Engineer: The target is a PucR family transcriptional regulator from Actinomadura.

Target sequence: MEPGFRDALLATLETWLECEGSAARAADRLFCHRNTVLNRLRKIEQLTGRTLARPGDLVELVLALSALRLHGAADGAHAEGPPARNGDGRPSR

Starting nanobody, numbered sequentially like the target: QVQLQESGGGLVQAGDSLRLSCTTSGSGSSPYIVGWFRQAPGEEREFGASITFLGFTVYADSVKGRFTISRDNAKNTVYLQMNSLKAEDTAVYYCAAPDPRKRVGGREVIYWGQGTQVTVSS

A model of the two together, with the target as the first chain:
Amino acid sequence: MEPGFRDALLATLETWLECEGSAARAADRLFCHRNTVLNRLRKIEQLTGRTLARPGDLVELVLALSALRLHGAADGAHAEGPPARNGDGRPSR
Amino acid sequence: QVQLQESGGGLVQAGDSLRLSCTTSGSGSSPYIVGWFRQAPGEEREFGASITFLGFTVYADSVKGRFTISRDNAKNTVYLQMNSLKAEDTAVYYCAAPDPRKRVGGREVIYWGQGTQVTVSS
Repeated sequence: MEPGFRDALLATLETWLECEGSAARAADRLFCHRNTVLNRLRKIEQLTGRTLARPGDLVELVLALSALRLHGAADGAHAEGPPARNGDGRPSR
Repeated sequence: QVQLQESGGGLVQAGDSLRLSCTTSGSGSSPYIVGWFRQAPGEEREFGASITFLGFTVYADSVKGRFTISRDNAKNTVYLQMNSLKAEDTAVYYCAAPDPRKRVGGREVIYWGQGTQVTVSS
């Protein structure tokens, strides 16, 4: 899966949750069509084997999203971007 | 009411880098999601990139690998780092964000900044 597509799925899940499960509101915030939101949510269900309408599954997805937040994996850097060279100025990481 | 202020535009040479900023104010906390759009002369405004509060990003194909969007939620600021600029990147760049407190008819209200000009000469 393309890393940019993974971020788009996760952005959609995050936004849909913030919009209290409204695909139309999520689409407004994501600057896309409602159908794009619905298609991405269905893709999340396919990839995870979870059903967003089931409360137990939803809780698991929320916890997974929170875990990604704690790792900073979505800190605005593309995973597939050109590797940062540790040239003469070493990044502090 | 949400106010958006773009800055950092200017005239640069092809191959140069430029960093735009979008600072939000007037609505309490950081906006949930911020998008960068651009509009070249005679063209419609097009999506460039967006970033959610948690930092998940989406890029248009035309800018992937050259532009990086990031945010500093403590400063209510979203950045667009533009590298390897080309003449076709010349445009007015706008940021946009939903109002976290205002909806009309169950739909989100989106605010736009005034725009900042980026001109890339060859």

Analyst: All structures and binding effects here are computed, not measured.

Engineer: The first step is R107I in the binder's CDR3. What is the predicted verdict: tighter, looser or the same binding?

Analyst: Far looser. R107 forms a salt bridge with the target's D28, which isoleucine cannot make. The variant has no reliable pose, so its contacts are unknown. The starting design remains the reference.

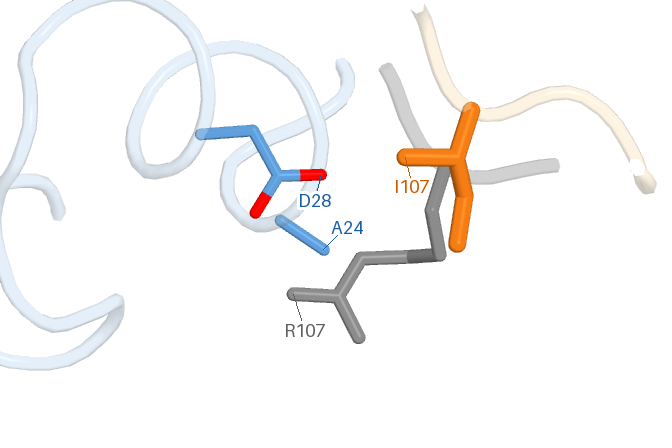
R107I overlaid on the earlier pose near target A24 and D28, with the old side chain gray, the new one orange and target residues blue. Each close-up shows one of several predicted models, with close polar atoms joined by dashes; a bond that most other predictions lack is treated as absent in the text.

Engineer: Is predicted binding stronger or weaker with V58I, in CDR2?

Analyst: Stronger. Valine rests against the target's A8, while isoleucine reaches both A8 and A11 as the binder shifts. The extra carbon probably covers this small nonpolar patch more fully. This variant becomes the reference.

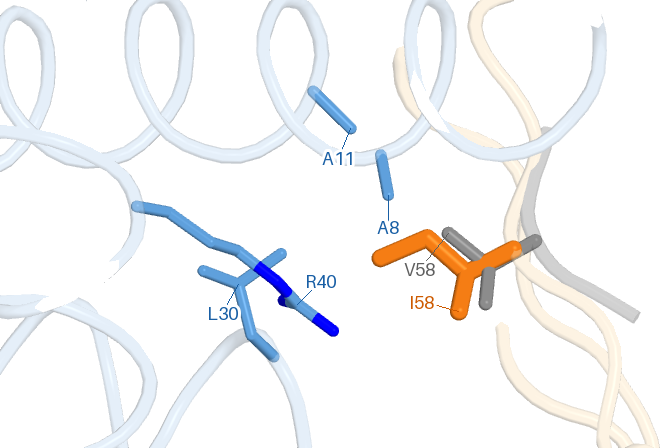
V58I with target A8, A11, L30 and R40.

Engineer: Good or bad for binding: F56Y, also in CDR2?

Analyst: Bad, the prediction says. Tyrosine keeps phenylalanine's packing against target D7, L10, A11 and L65, and adds hydrogen bonds to the backbone of L65 and R69. The contacts don't explain the loss, though taking a hydroxyl out of water may cost more than those bonds repay.

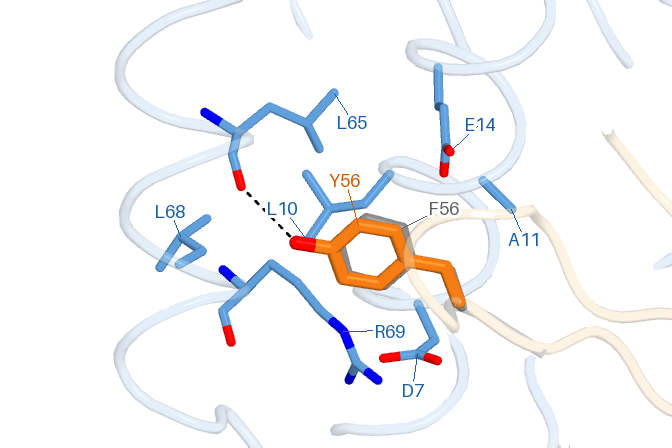
F56Y, with the old binder overlaid on the new pose, near target D7, L10, A11, L65 and R69.

Engineer: Does D99G, in CDR3, bind more tightly, more loosely or the same?

Analyst: More loosely, as modelled. Neither residue has a lasting contact with the target, so the cause isn't visible at the interface. Glycine may make the loop too flexible.

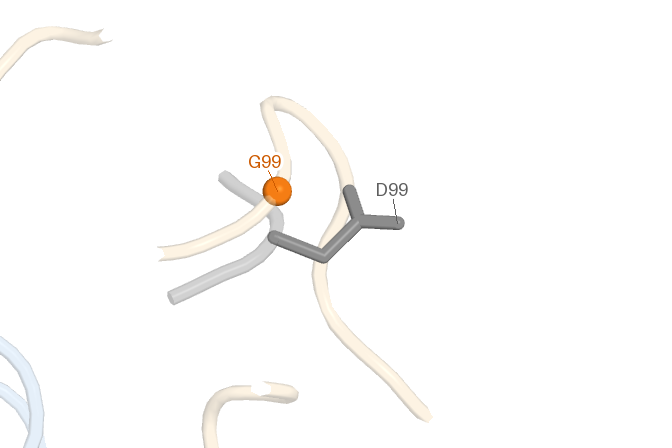
D99G, with no target residue close enough to be drawn.

Engineer: Which word fits binding with R107H, stronger or weaker?

Analyst: Weaker is the prediction. The salt bridge to target D28 becomes a hydrogen bond, and the binder's neighbouring E108 stops packing against target R25 and D28. Histidine, shorter and mostly neutral, seems only a partial substitute.

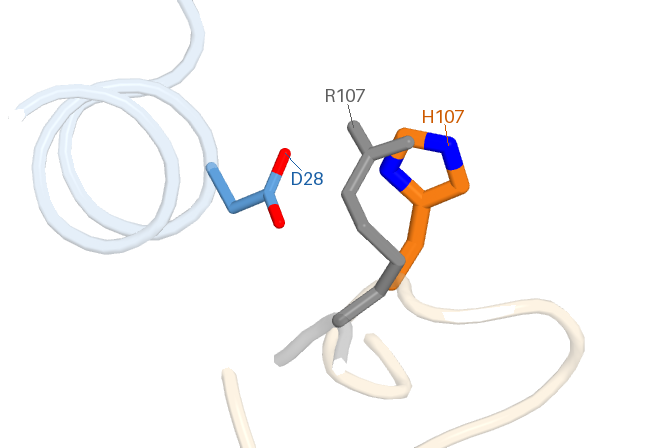
R107H with target D28.

Engineer: Is L54T, in CDR2, good or bad for predicted binding?

Analyst: Bad. Leucine packs against target E14, L65 and R69, and its backbone hydrogen-bonds to E14. Threonine still hydrogen-bonds to E14 and touches R69, but no longer reaches L65, a likely cost of its shorter side chain. Elsewhere, binder T52 loses its packing on E14, while binder I33 and F56 gain contacts with target F31 and E14, respectively.

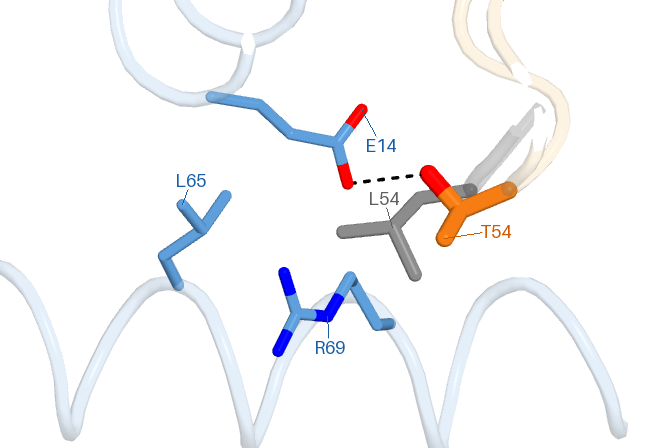
L54T with target E14, L65 and R69.

Engineer: Your verdict on R107G: tighter, looser or the same?

Analyst: Much looser, by prediction. Glycine has no side chain to pair with target D28, and no dependable pose emerges. The reference is still the V58I design.

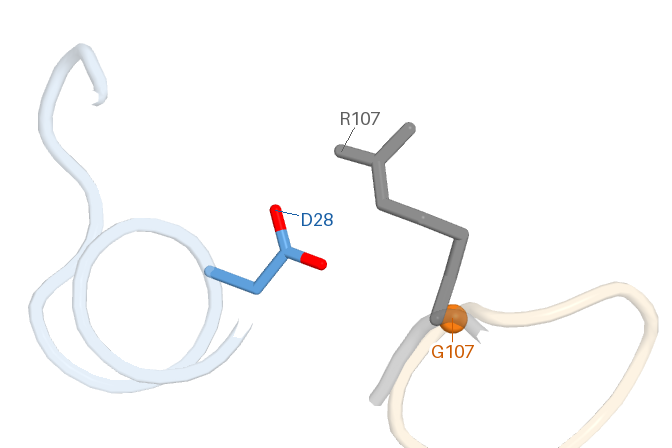
R107G with target D28.

Engineer: Stronger or weaker binding for I33T, in CDR1?

Analyst: Predicted stronger. Isoleucine packs against target R29 and L30, whereas threonine only grazes those two, T15 and F31. The binder repositions, and its Y32 now lies against R29. The smaller residue may let the loop settle better, though that is an inference. The new reference carries both V58I and I33T.

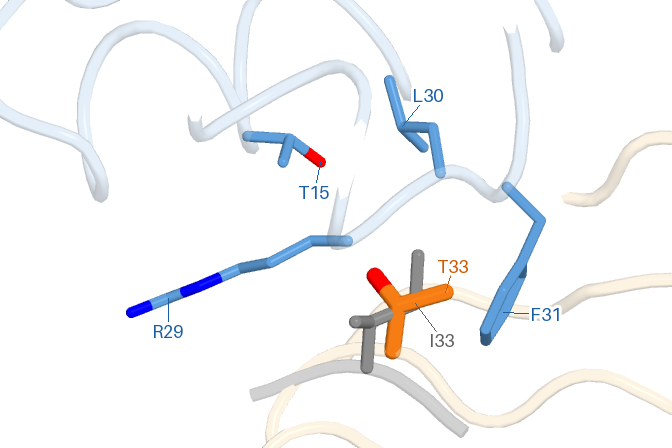
I33T with target T15, R29, L30 and F31.

Engineer: Is T57P, in CDR2, expected to be good or bad for binding?

Analyst: Neither; it comes out about equal. Threonine hydrogen-bonds to target D7 through both backbone and side chain. Proline can donate neither bond and simply packs against D7 in a shifted pose. That packing, or a stiffer loop, may compensate. The reference keeps threonine.

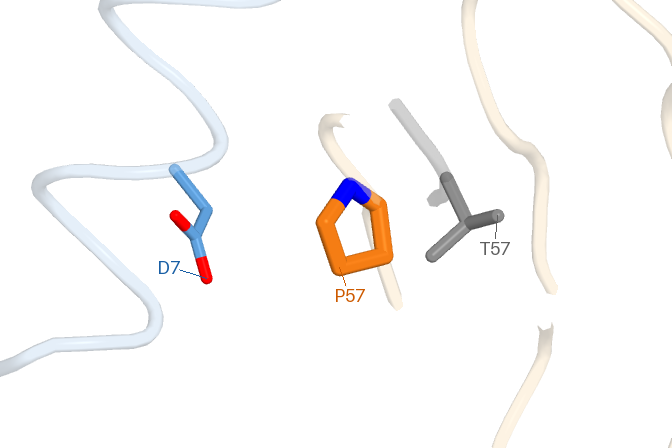
T57P with target D7.

Engineer: Tighter, looser or unchanged with F56S?

Analyst: The computed binding is far looser. Of the ring's four target partners, serine keeps only A11, adding hydrogen bonds to E14 and R69. The pose moves, and binder F53 and T57 lose their backbone hydrogen bonds to target E14 and D7. Binder Y32 trades R29 for E14, and binder T33 bonds to the backbone of R29. The new polar contacts apparently cannot replace a large nonpolar ring.

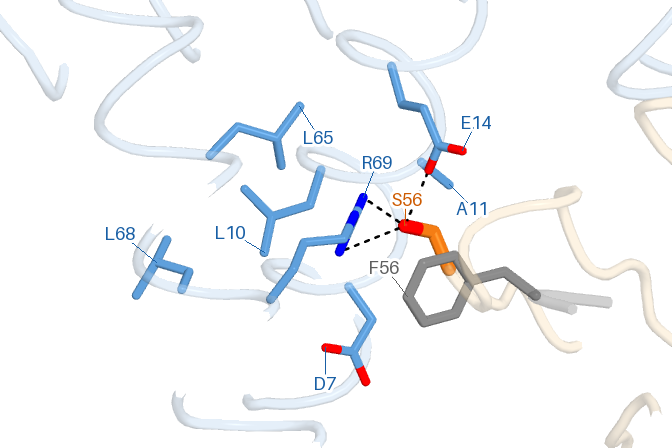
F56S with target D7, L10, A11, E14, L65 and R69.

Engineer: Would you call binding stronger or weaker for E108I, in CDR3?

Analyst: Much weaker in the prediction, with no trustworthy pose. E108 forms salt bridges with target R25 and R29, packs against both and D28, and hydrogen-bonds to D28 through its backbone. Isoleucine offers those arginines no negative charge, which probably removes an anchor.

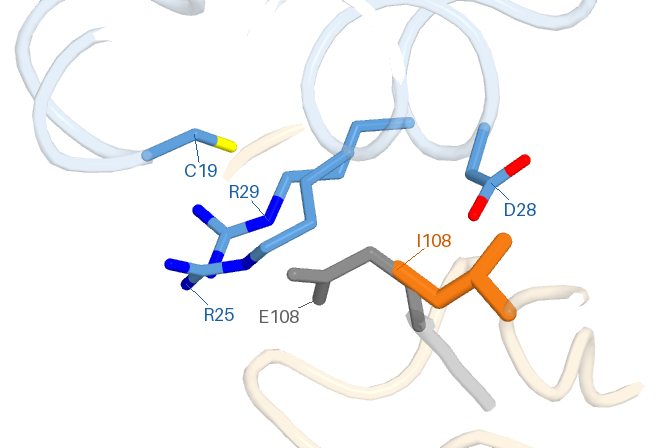
E108I overlaid on the earlier pose near target C19, R25, D28 and R29.

Engineer: And I110M, in the same loop: good or bad?

Analyst: Bad for modelled binding. Both residues pack against target F31, although the pose shifts, so the contacts give no clear reason. Branched isoleucine may support that ring more firmly than flexible methionine.

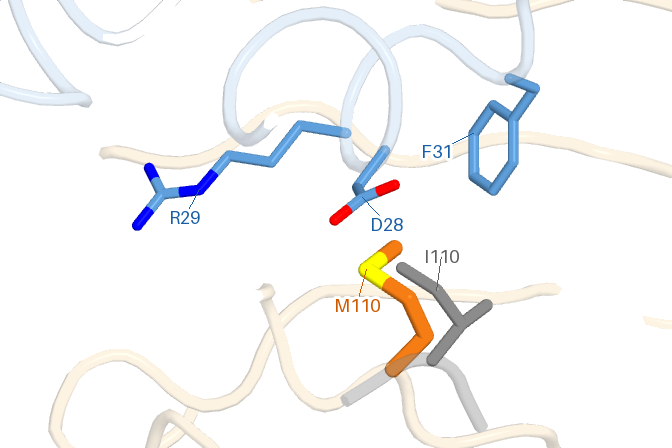
I110M with target D28, R29 and F31.

Engineer: What is the predicted verdict on L54V: tighter, looser or the same?

Analyst: Far looser. Valine keeps the backbone hydrogen bond to target E14 and the packing on E14 and R69, but loses L65 as the binder shifts. Threonine also misses L65, which suggests that leucine's reach matters and being nonpolar is not enough.

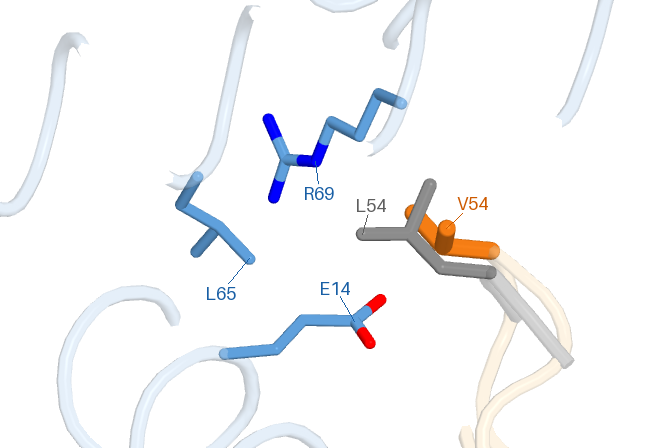
L54V with target E14, L65 and R69.

Engineer: Does F56V make binding stronger or weaker?

Analyst: Much weaker, as computed. Valine still touches target D7, L10 and A11, but not L65. The pose changes, bringing binder R107 against target A24, while binder F53 and T57 lose their backbone hydrogen bonds, just as with serine. The ring's bulk probably helps hold CDR2 in place.

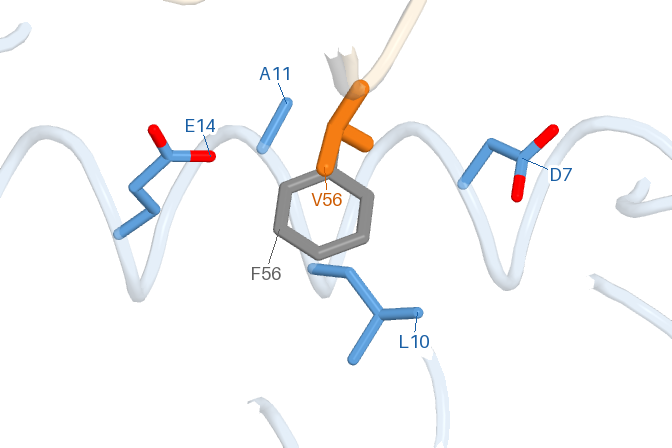
F56V, with the old binder overlaid on the new pose, near target D7, L10, A11 and E14.

Engineer: Is R107K good or bad for binding?

Analyst: Very bad, according to the prediction. Lysine keeps the positive charge, yet in the shifted pose it only brushes target D28 and the salt bridge is gone. Arginine's longer reach and flat, multi-donor tip seem to matter beyond charge alone.

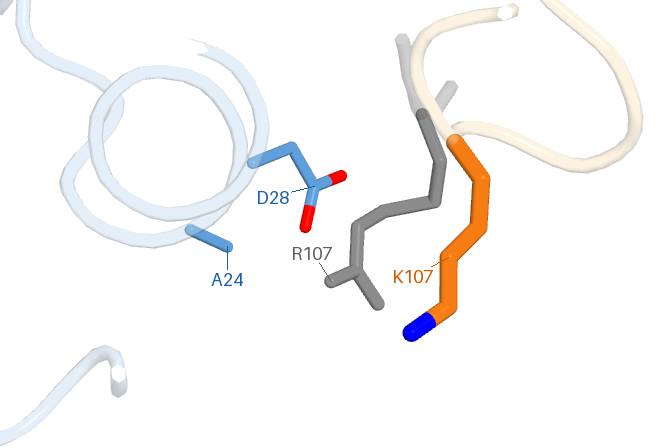
R107K with target A24 and D28.

Engineer: And with R107E, is binding tighter, looser or the same?

Analyst: Predicted to be far looser. The salt bridge to target D28 disappears, the pose moves, and glutamate makes no consistent target contact. Repulsion between the two acids is plausible, although neutral replacements also fare poorly here.

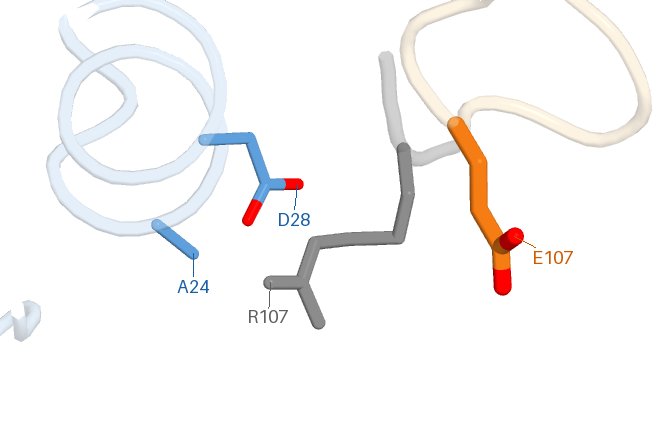
R107E with target A24 and D28.

Engineer: Which design is best overall?

Analyst: The one carrying the mutations V58I and I33T. It is predicted to bind far better than the start, with moderate confidence in its interface.

Final sequence: QVQLQESGGGLVQAGDSLRLSCTTSGSGSSPYTVGWFRQAPGEEREFGASITFLGFTIYADSVKGRFTISRDNAKNTVYLQMNSLKAEDTAVYYCAAPDPRKRVGGREVIYWGQGTQVTVSS

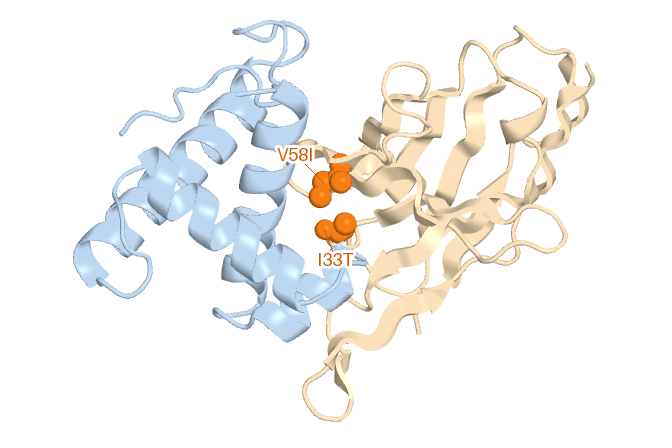
The whole final complex, with the target pale blue, the binder pale orange and the side chains that differ from the start as orange spheres.

Engineer: What does this target want from a binder?

Analyst: The predictions favor two main holds. In CDR3, they want arginine at 107 facing target D28, and glutamate at 108 pairing with target R25 and R29. In CDR2, they want sizeable nonpolar side chains: leucine at 54 and phenylalanine at 56, both reaching target L65, and isoleucine at 58 covering target A8 and A11. Hydrogen bonds from binder residues 52 to 54 to target E14 accompany that packing.

Around these, the predictions prefer threonine to isoleucine at binder position 33, and isoleucine to methionine at 110, which joins binder F37, F47, S50 and A96 around target F31. Position 57 tolerates proline.

They argue against replacing R107, even with lysine, swapping E108's charge for a nonpolar side chain, shrinking 54 or 56, adding a hydroxyl to the ring at 56, or putting glycine at 99. Extra hydrogen bonds alone do not ensure better predicted binding.